# Mutational analysis of a minibinder against a DUF6301 family protein

The target, a DUF6301 family protein from Buchananella hordeovulneris, is modelled with this sequence: MNDFRILSSERCLALIRAWVHARWPLTLEQGVVIAKQLEWKPSNVRTNLFCSDLAEADEADSRMTVVDGMVLRVSFPLSSIADEEKAFTLMICELVEQVEELLVKEWGEPYRDADRSGIRSSQWELCSGVTVRISWDRTTADASVWSPELTALMKESGSGE

The starting design is a 66-residue minibinder: MRRRERLEKIAFALAADDDDPRARRRGRRSSVRLRVRDEDGNLTGILEGYVEDGEIFLSLKLVEKE

Modelled complex:
């Protein structure tokens, strides 16, 4: 049985703010510098993959989505993955509430969605054109930060994801 | 290079992201839809990237001009 792990709200904010306050458009090289400053370990498999604090068995759990040398999105966990038979919904919800309370003070109310197969999300589009998304269910929580280019493309498509 | 080629790369990359263990645990079918436009900004097609049976596919549906 693997122990469930979850980040502090302070660590979540540090991660989110680091990517939000990057200089967009962000190159792969610049993104690697940020990931290293966040103490993510580089993956031996690909330069855009990393092991966060939450990685198990050296399996990369964090990613920069890179096209033509430019970062489109950064995705990383806020919690490890719980067994579905042993959900940690209260811990996950408490973390998300703590993080959102602080982000709402800074960015206002997010767009909230809960009808995608039971997955809940909160999403902010910032003045810079960057999007921040927090997604969670009863077993995991994740965050992503989207470039202005990706934000524009996703708004145009209407897909939301 | 070409605008369509970049959009194809983006659709492929986003679909590949959604084919990870964390997304699979949630039971989501991953797909991405992007609008393709000409130089004047007119919609010319819908490009979809999706995963089926562990493989990534791109599908382009063209919009008929009137």

The site combines hydrophobic and charged surfaces. The binder's first helix lies against target Val67, Leu72, Leu150 and Leu153 and reaches the basic target residues Arg63 and Arg73. Its second helix presents arginines to target Ile81, Asp137 and Asp142, and its first strand runs past target Glu156 and Ser157.

All structures and outcomes here are computed predictions, and none has been measured in an experiment. Each mutant is made from, and compared with, the best binder so far, called the working design.

Mutant 1. The mutations are p.Leu34Asp and p.Arg37Lys, both in the binder's first strand. Leu34 grazes target Leu153 and Ser157, and Arg37 forms a salt bridge with target Glu156. The pair is predicted to be neutral and is not kept. The binder shifts, with Asp34 resting on target Leu153 and Lys37 finding no steady partner. New contacts from binder Val32 and Arg33 may offset losses along the second helix.

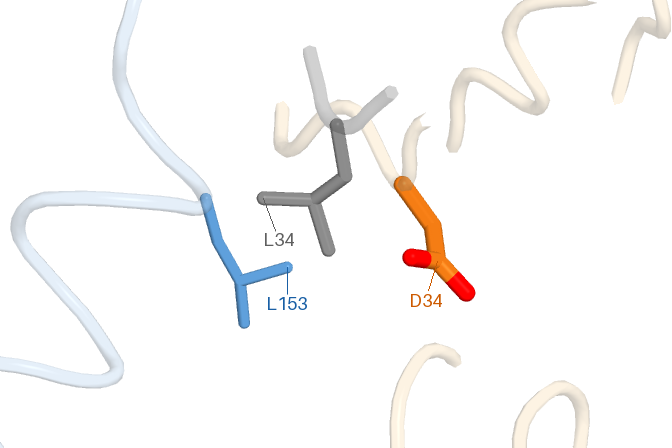
The p.Leu34Asp mutation near target Leu153, with the old binder laid onto the new pose, the old side chain gray, the new one orange and target residues blue. In every panel, a dashed line is a polar contact in that particular model; the discussion ignores those that don't recur across predictions.

Mutant 2. Here p.Arg37Lys accompanies p.Arg25Tyr, which replaces a second-helix residue lying against target Ile81. The mutant performs about equally in silico, so the starting design stays. Tyr25 keeps that packing and hydrogen-bonds to the backbone of target Ala82, while Lys37 preserves the salt bridge to target Glu156. Each replacement apparently can do its predecessor's job.

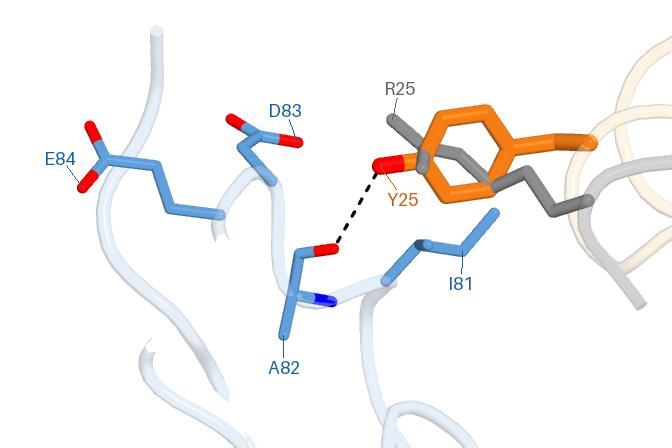
The p.Arg25Tyr mutation beside target Ile81, Ala82, Asp83 and Glu84.

Mutant 3. This mutant combines p.Lys9Ile with p.Leu34Met. Lys9, in the first helix, lies on target Val67 and pairs with target Asp68, whereas Leu34 has only marginal contacts. The combination is predicted to be strongly deleterious, and no reliable binding arrangement emerges. Isoleucine cannot form the salt bridge, a plausible cause, although Met34 may contribute.

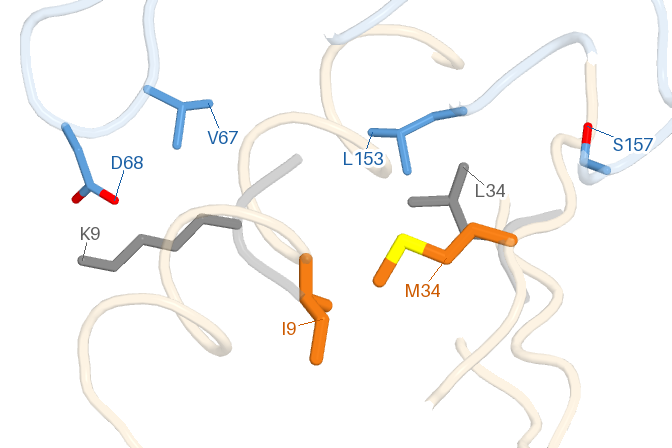
The p.Lys9Ile and p.Leu34Met mutations laid onto the earlier pose, with target Val67, Asp68, Leu153 and Ser157.

Mutant 4. Two strand neighbors change through p.Val32Phe and p.Arg33Leu. Val32 has no steady target contact, and the backbone of Arg33 hydrogen-bonds to target Ser157. The mutant underperforms in silico. Phe32 finds no partner and Leu33 keeps the backbone bond, so local contacts do not explain the result. Farther away, binder Arg22 and Arg26 lose contacts with target Ala141 and Ile119, respectively.

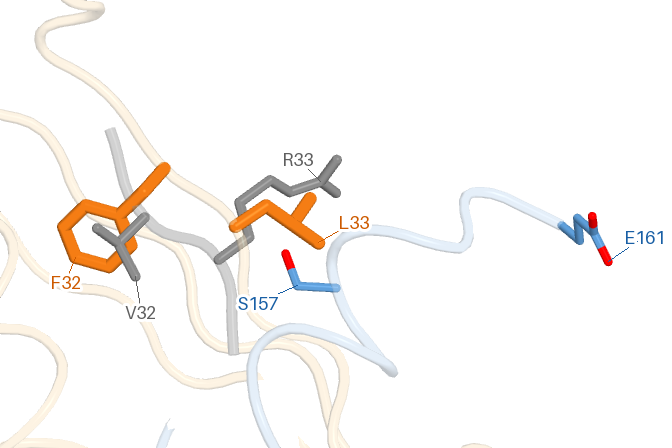
The p.Arg33Leu and p.Val32Phe mutations with target Ser157 and Glu161.

Mutant 5. The mutations are p.Ala16Arg, p.Arg35His and p.Gly49Ala. Ala16 brushes target Arg63, Arg35 packs against and hydrogen-bonds to target Glu156 and Ser157, and Gly49, in the second strand, has no steady contact. The set is predicted to be beneficial and becomes the working design. His35 retains the hydrogen bonds and adds one from its own backbone to target Ser157. Ala49 stays off the target, and Arg16 lies near target Arg46, normally an unfavorable pairing. Binder Asp18 also takes over from Asp17 as the partner of target Arg73. Better anchoring of the strand may help, as may a steadier fold with alanine replacing flexible glycine, but no mutation is isolated.

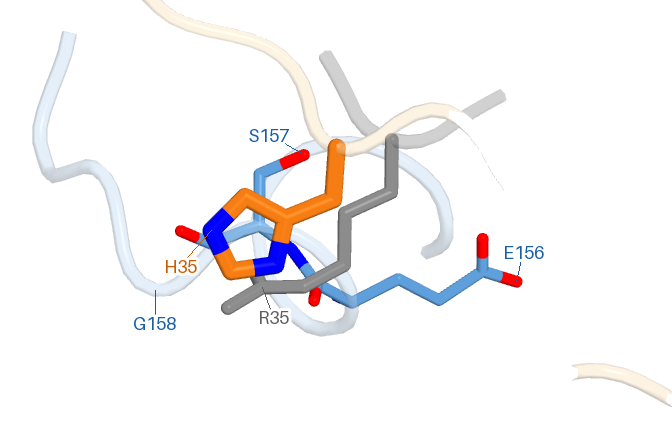
The p.Arg35His mutation beside target Glu156, Ser157 and Gly158.

Mutant 6. Next come p.Leu7Ile, at a first-helix residue resting on target Leu153, and p.Asp20Asn, at a loop residue that just reaches target Arg63. This mutant outperforms the working design in silico and replaces it. Ile7 keeps its hydrophobic partner, Asn20 packs against target Arg63, and binder Arg37 regains a salt bridge with target Glu156 that was lost in mutant 5. Either side chain may fit more closely than its predecessor.

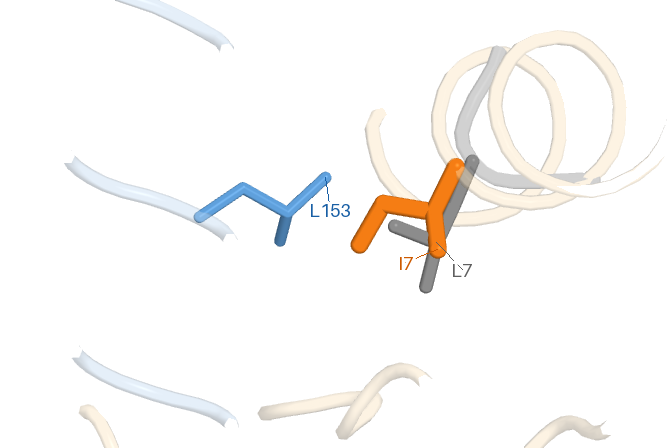
The p.Leu7Ile mutation against target Leu153.

Mutant 7. This mutant carries p.Asp18Met, p.Asn20Gln and p.Arg22Lys. Asp18 pairs with target Arg73, and Asn20 lies on target Arg63. Arg22 packs against target Pro77, Ile81 and Thr140, hydrogen-bonds to the backbone of target Ser79 and Ala141, and pairs with target Asp142. Together the changes are predicted to be deleterious. Gln20 gains a hydrogen bond to target Arg63, but Met18 loses the salt bridge and Lys22 retains only target Ile81. Lysine probably cannot replace arginine's broad guanidinium group, which bonds in several directions, though the loss of Asp18 may matter too.

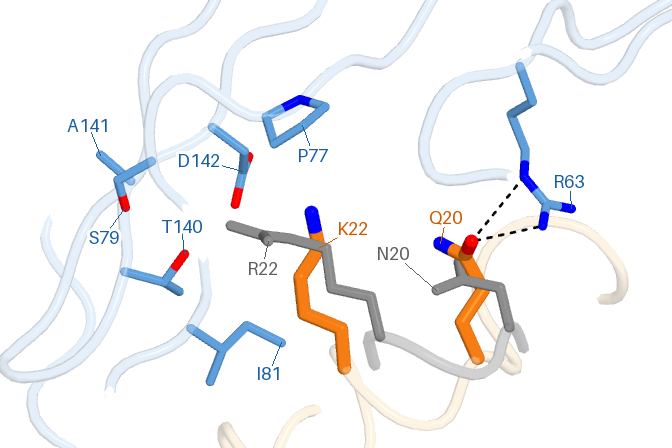
The p.Arg22Lys and p.Asn20Gln mutations among target Arg63, Pro77, Ser79, Ile81, Thr140, Ala141 and Asp142.

Mutant 8. The mutations p.Lys9Asn, p.Arg16Glu and p.Asn20Asp alter residues that lie by target Val67 and Asp68, Arg46, and Arg63, respectively. In silico, the mutant underperforms. Asn9 only skims target Val67, Glu16 finds no partner despite the nearby positive charge, and Asp20 scarcely reaches target Arg63. As in mutant 3, the loss of binder Lys9 and its salt bridge is a reasonable suspect.

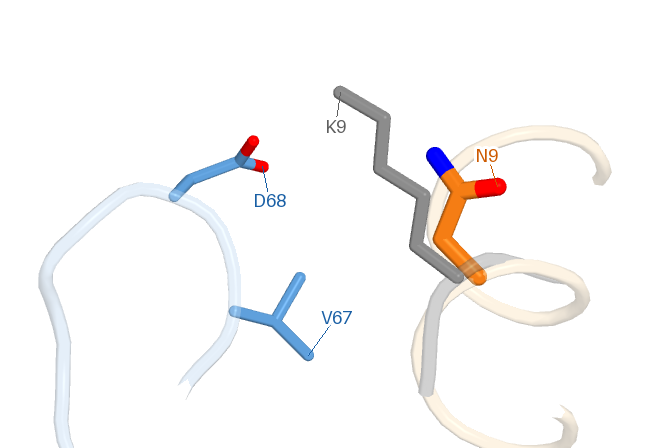
The p.Lys9Asn mutation beside target Val67 and Asp68.

Mutant 9. Here p.Pro21Ile joins p.Val32Met. Pro21 opens the second helix and rests on target Glu59, while Val32 has no steady contact. The predicted effect is deleterious. Met32 reaches target Met154, but Ile21 makes little contact and binder Arg22 loses its salt bridge to target Asp142. Rigid proline may help position the neighboring arginine.

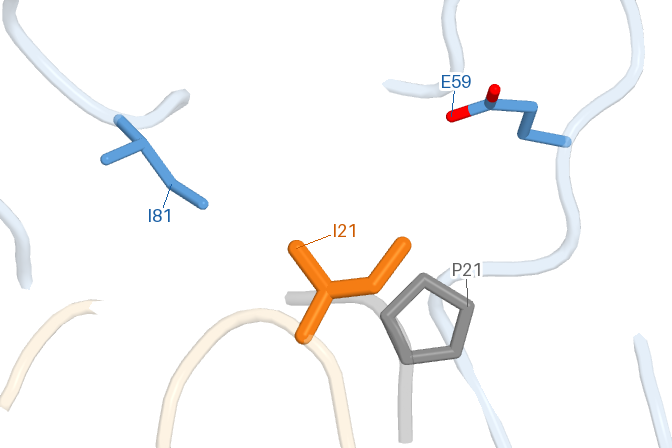
The p.Pro21Ile mutation with target Glu59 and Ile81.

Mutant 10. The mutations are p.Asp17Leu and p.Arg33Leu. Asp17, in the first helix, packs against target Arg63 and Thr65 and hydrogen-bonds to the threonine, while Arg33 now only grazes target Ser157. The mutant underperforms severely in silico, yielding no dependable model of the complex. Because Leu33 still allowed a defined complex in mutant 4, the likelier cause is Leu17, which cannot hydrogen-bond through its side chain in this polar, positively charged patch.

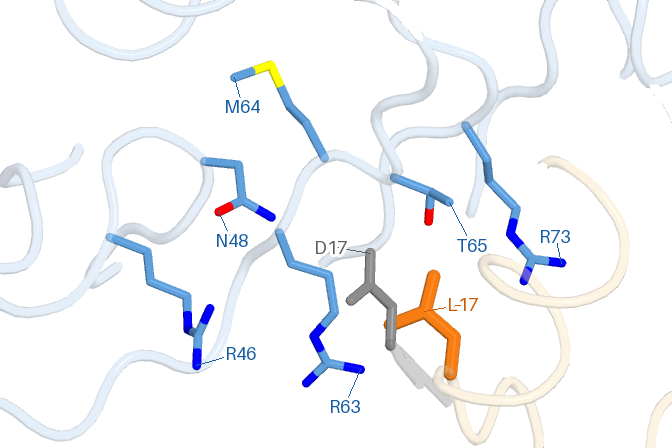
The p.Asp17Leu mutation among target Arg46, Asn48, Arg63, Met64, Thr65 and Arg73.

Mutant 11. This mutant combines p.Asp17Gln, p.Arg26Asn and p.Val32Lys. Asp17 holds target Arg63 and Thr65, Arg26 engages target Asp137, Thr140 and Asp142, and Val32 is free of the target. The set is predicted to be strongly deleterious. The binder moves, Gln17 and Asn26 have no steady partners, and Lys32 merely brushes target Gly160. Removing two charged anchors at once probably accounts for the large drop.

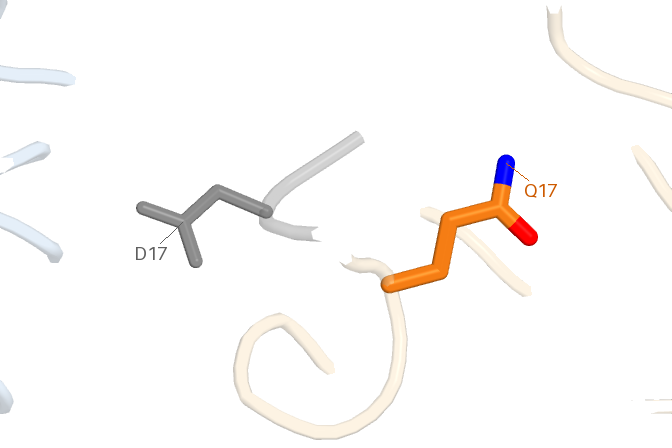
The p.Asp17Gln mutation, with the old binder laid onto the new pose and no target residue close enough to be drawn.

Mutant 12. Aromatic residues enter through p.Arg16Trp and p.Asn20Tyr, replacing side chains near target Arg46 and against target Arg63, respectively. The mutant underperforms by a wide margin in silico. Trp16 makes no steady contact, Tyr20 still lies on target Arg63, and binder Arg26 loses its hydrogen bond to target Thr140. Bulky rings may suit this polar edge poorly, but the contacts do not explain so large a change.

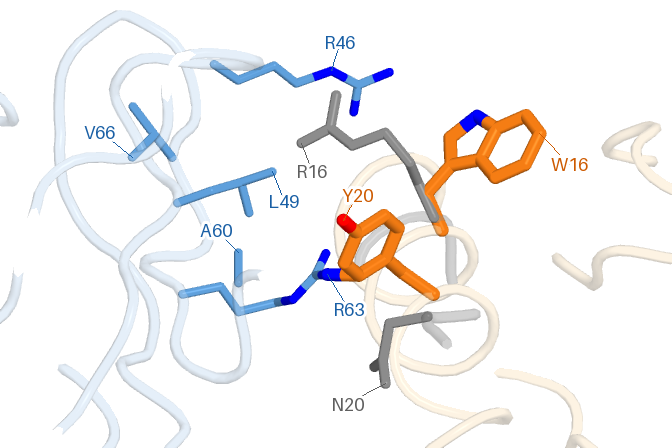
The p.Asn20Tyr and p.Arg16Trp mutations with target Arg46, Leu49, Ala60, Arg63 and Val66.

Mutant 13. Now p.Asp17Gln is paired with p.Arg22Met, altering both the contact with target Arg63 and Thr65 and the network around target Asp142. This pair is predicted to be deleterious. Gln17 again lacks a partner, and Met22 packs on target Ser75, Phe76 and Asp142 without arginine's polar bonds. Hydrophobic packing apparently does not make up for what the two charged residues supplied.

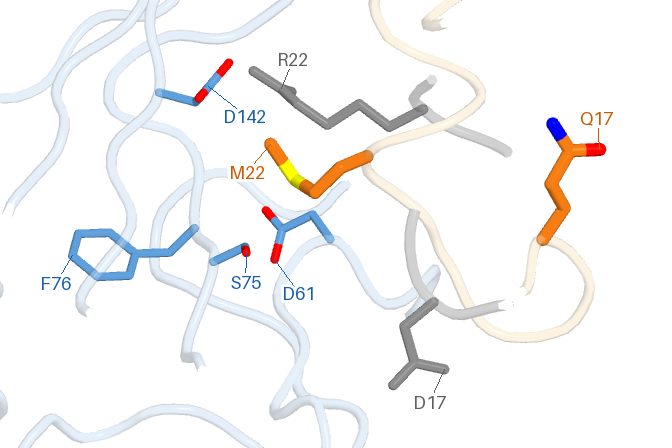
The p.Arg22Met and p.Asp17Gln mutations, with the old binder laid onto the new pose, near target Asp61, Ser75, Phe76 and Asp142.

Mutant 14. The mutations are p.Asn20Asp, at the residue resting on target Arg63, and p.Ser30Ala, at a strand position without steady contact. They are predicted to be neutral and are not retained. Asp20 loosens its contact and Ala30 makes none, while binder Asp17 gains a salt bridge to target Arg63. Unless Ala30 compensates, Asn20 seems dispensable, which hints that Ile7 contributes to the gain in mutant 6.

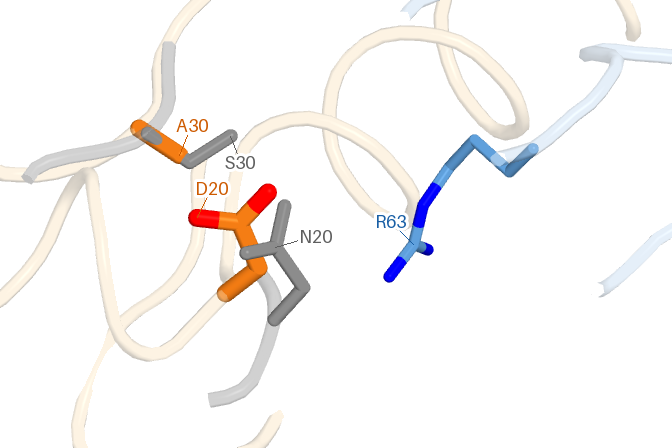
The p.Asn20Asp and p.Ser30Ala mutations with target Arg63.

Mutant 15. This mutant carries p.Ala15Val in the first helix and p.Glu48Asp in the second strand, where neither original residue steadily touches the target. It outperforms in silico and becomes the working design. The new side chains also stay off the target, and binder Arg25 leaves target Ile81. The contacts do not explain the gain, which may arise within the binder's own fold.

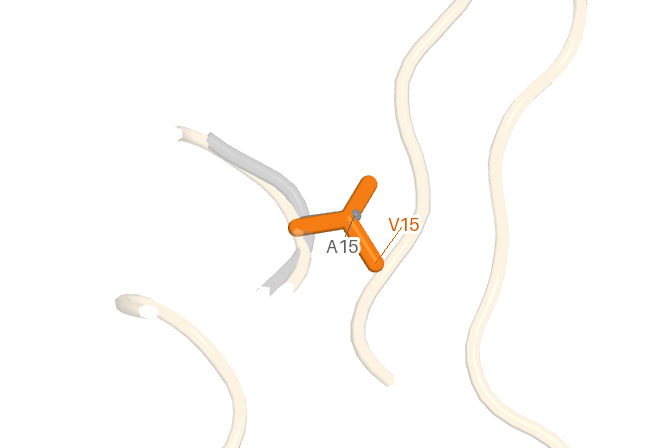
The p.Ala15Val mutation, with no target residue close enough to be drawn.

Mutant 16. Here p.Ile10Val accompanies p.Arg37Glu. Ile10 packs against target Leu72 and Leu153, and Arg37 holds target Glu156 through packing, a hydrogen bond and a salt bridge. The predicted effect is strongly deleterious. Val10 keeps both partners, but Glu37 puts a negative charge beside target Glu156, and binder His35 loses its backbone bond to target Ser157. Repulsion is the likelier cause, since positive lysine is tolerated here in mutants 1 and 2, although the smaller valine may add to the loss.

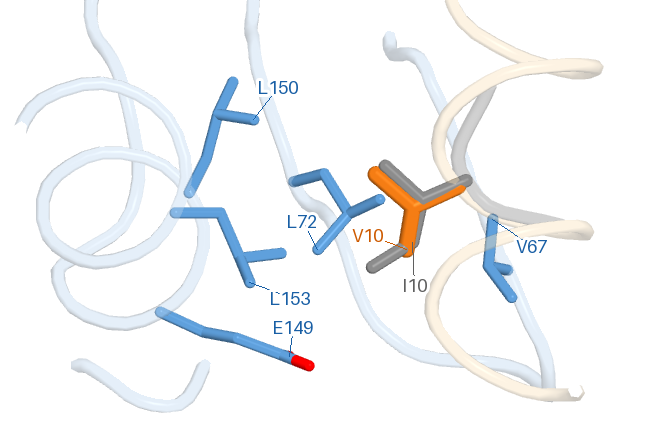
The p.Ile10Val mutation among target Val67, Leu72, Glu149, Leu150 and Leu153.

Mutant 17. The first helix receives p.Ile10Val, p.Leu14Asp and p.Asp18Lys. Ile10 and Leu14 cover target Leu72, Leu150 and Leu153, and Asp18 pairs with target Arg73. The mutant underperforms heavily in silico, with no credible placement on the target. Asp14 would press a charge against a hydrophobic surface, and Lys18 would face a like charge, so either could disrupt the interface.

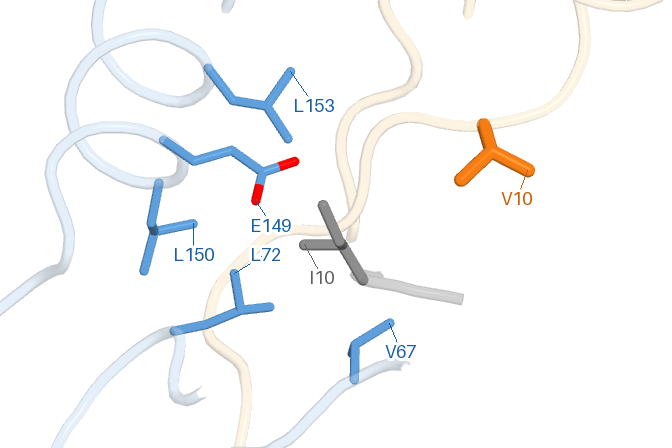
The p.Ile10Val mutation laid onto the earlier pose, with target Val67, Leu72, Glu149, Leu150 and Leu153.

The best design overall is mutant 15, which far outperforms the starting design in silico and has a confidently predicted interface. It carries p.Leu7Ile, p.Ala15Val, p.Ala16Arg, p.Asp20Asn, p.Arg35His, p.Glu48Asp and p.Gly49Ala.

Its sequence is: MRRRERIEKIAFALVRDDDNPRARRRGRRSSVRLHVRDEDGNLTGILDAYVEDGEIFLSLKLVEKE

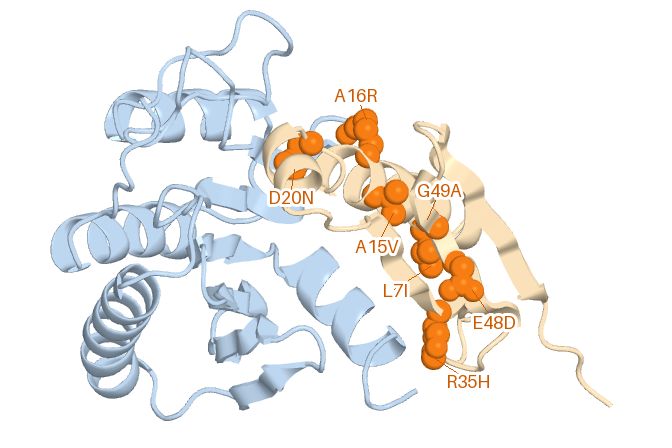
The whole final complex, with the target pale blue, the binder pale orange and side chains that differ from the start shown as orange spheres.

For this target, the predictions favor a hydrophobic helix face bordered by complementary charges. Binder Ile7, Ile10 and Leu14 cover target Leu72, Leu150 and Leu153. Beside them, binder Arg6 and Lys9 supply positive charge for target Asp68, with Arg6 also reaching target Glu149. Binder Asp17 and Asp18 supply short acidic side chains for target Arg63, Thr65 and Arg73.

In the second helix, the models favor Pro21 followed by Arg22, which bonds to target Ser79 and Asp142, with binder Arg26 and Arg28 lying on target Ile81 and Ile119. Along the strand, they favor His35 hydrogen-bonded to target Glu156 and Ser157, and a positive residue at position 37.

The changes to avoid are loss of charge at binder positions 9, 17, 22 or 26, lysine in place of Arg22, charge reversal at 18 or 37, a charged residue at 14, and bulky aromatics at both 16 and 20. Because every mutant combines several mutations, these position-by-position preferences remain inferences.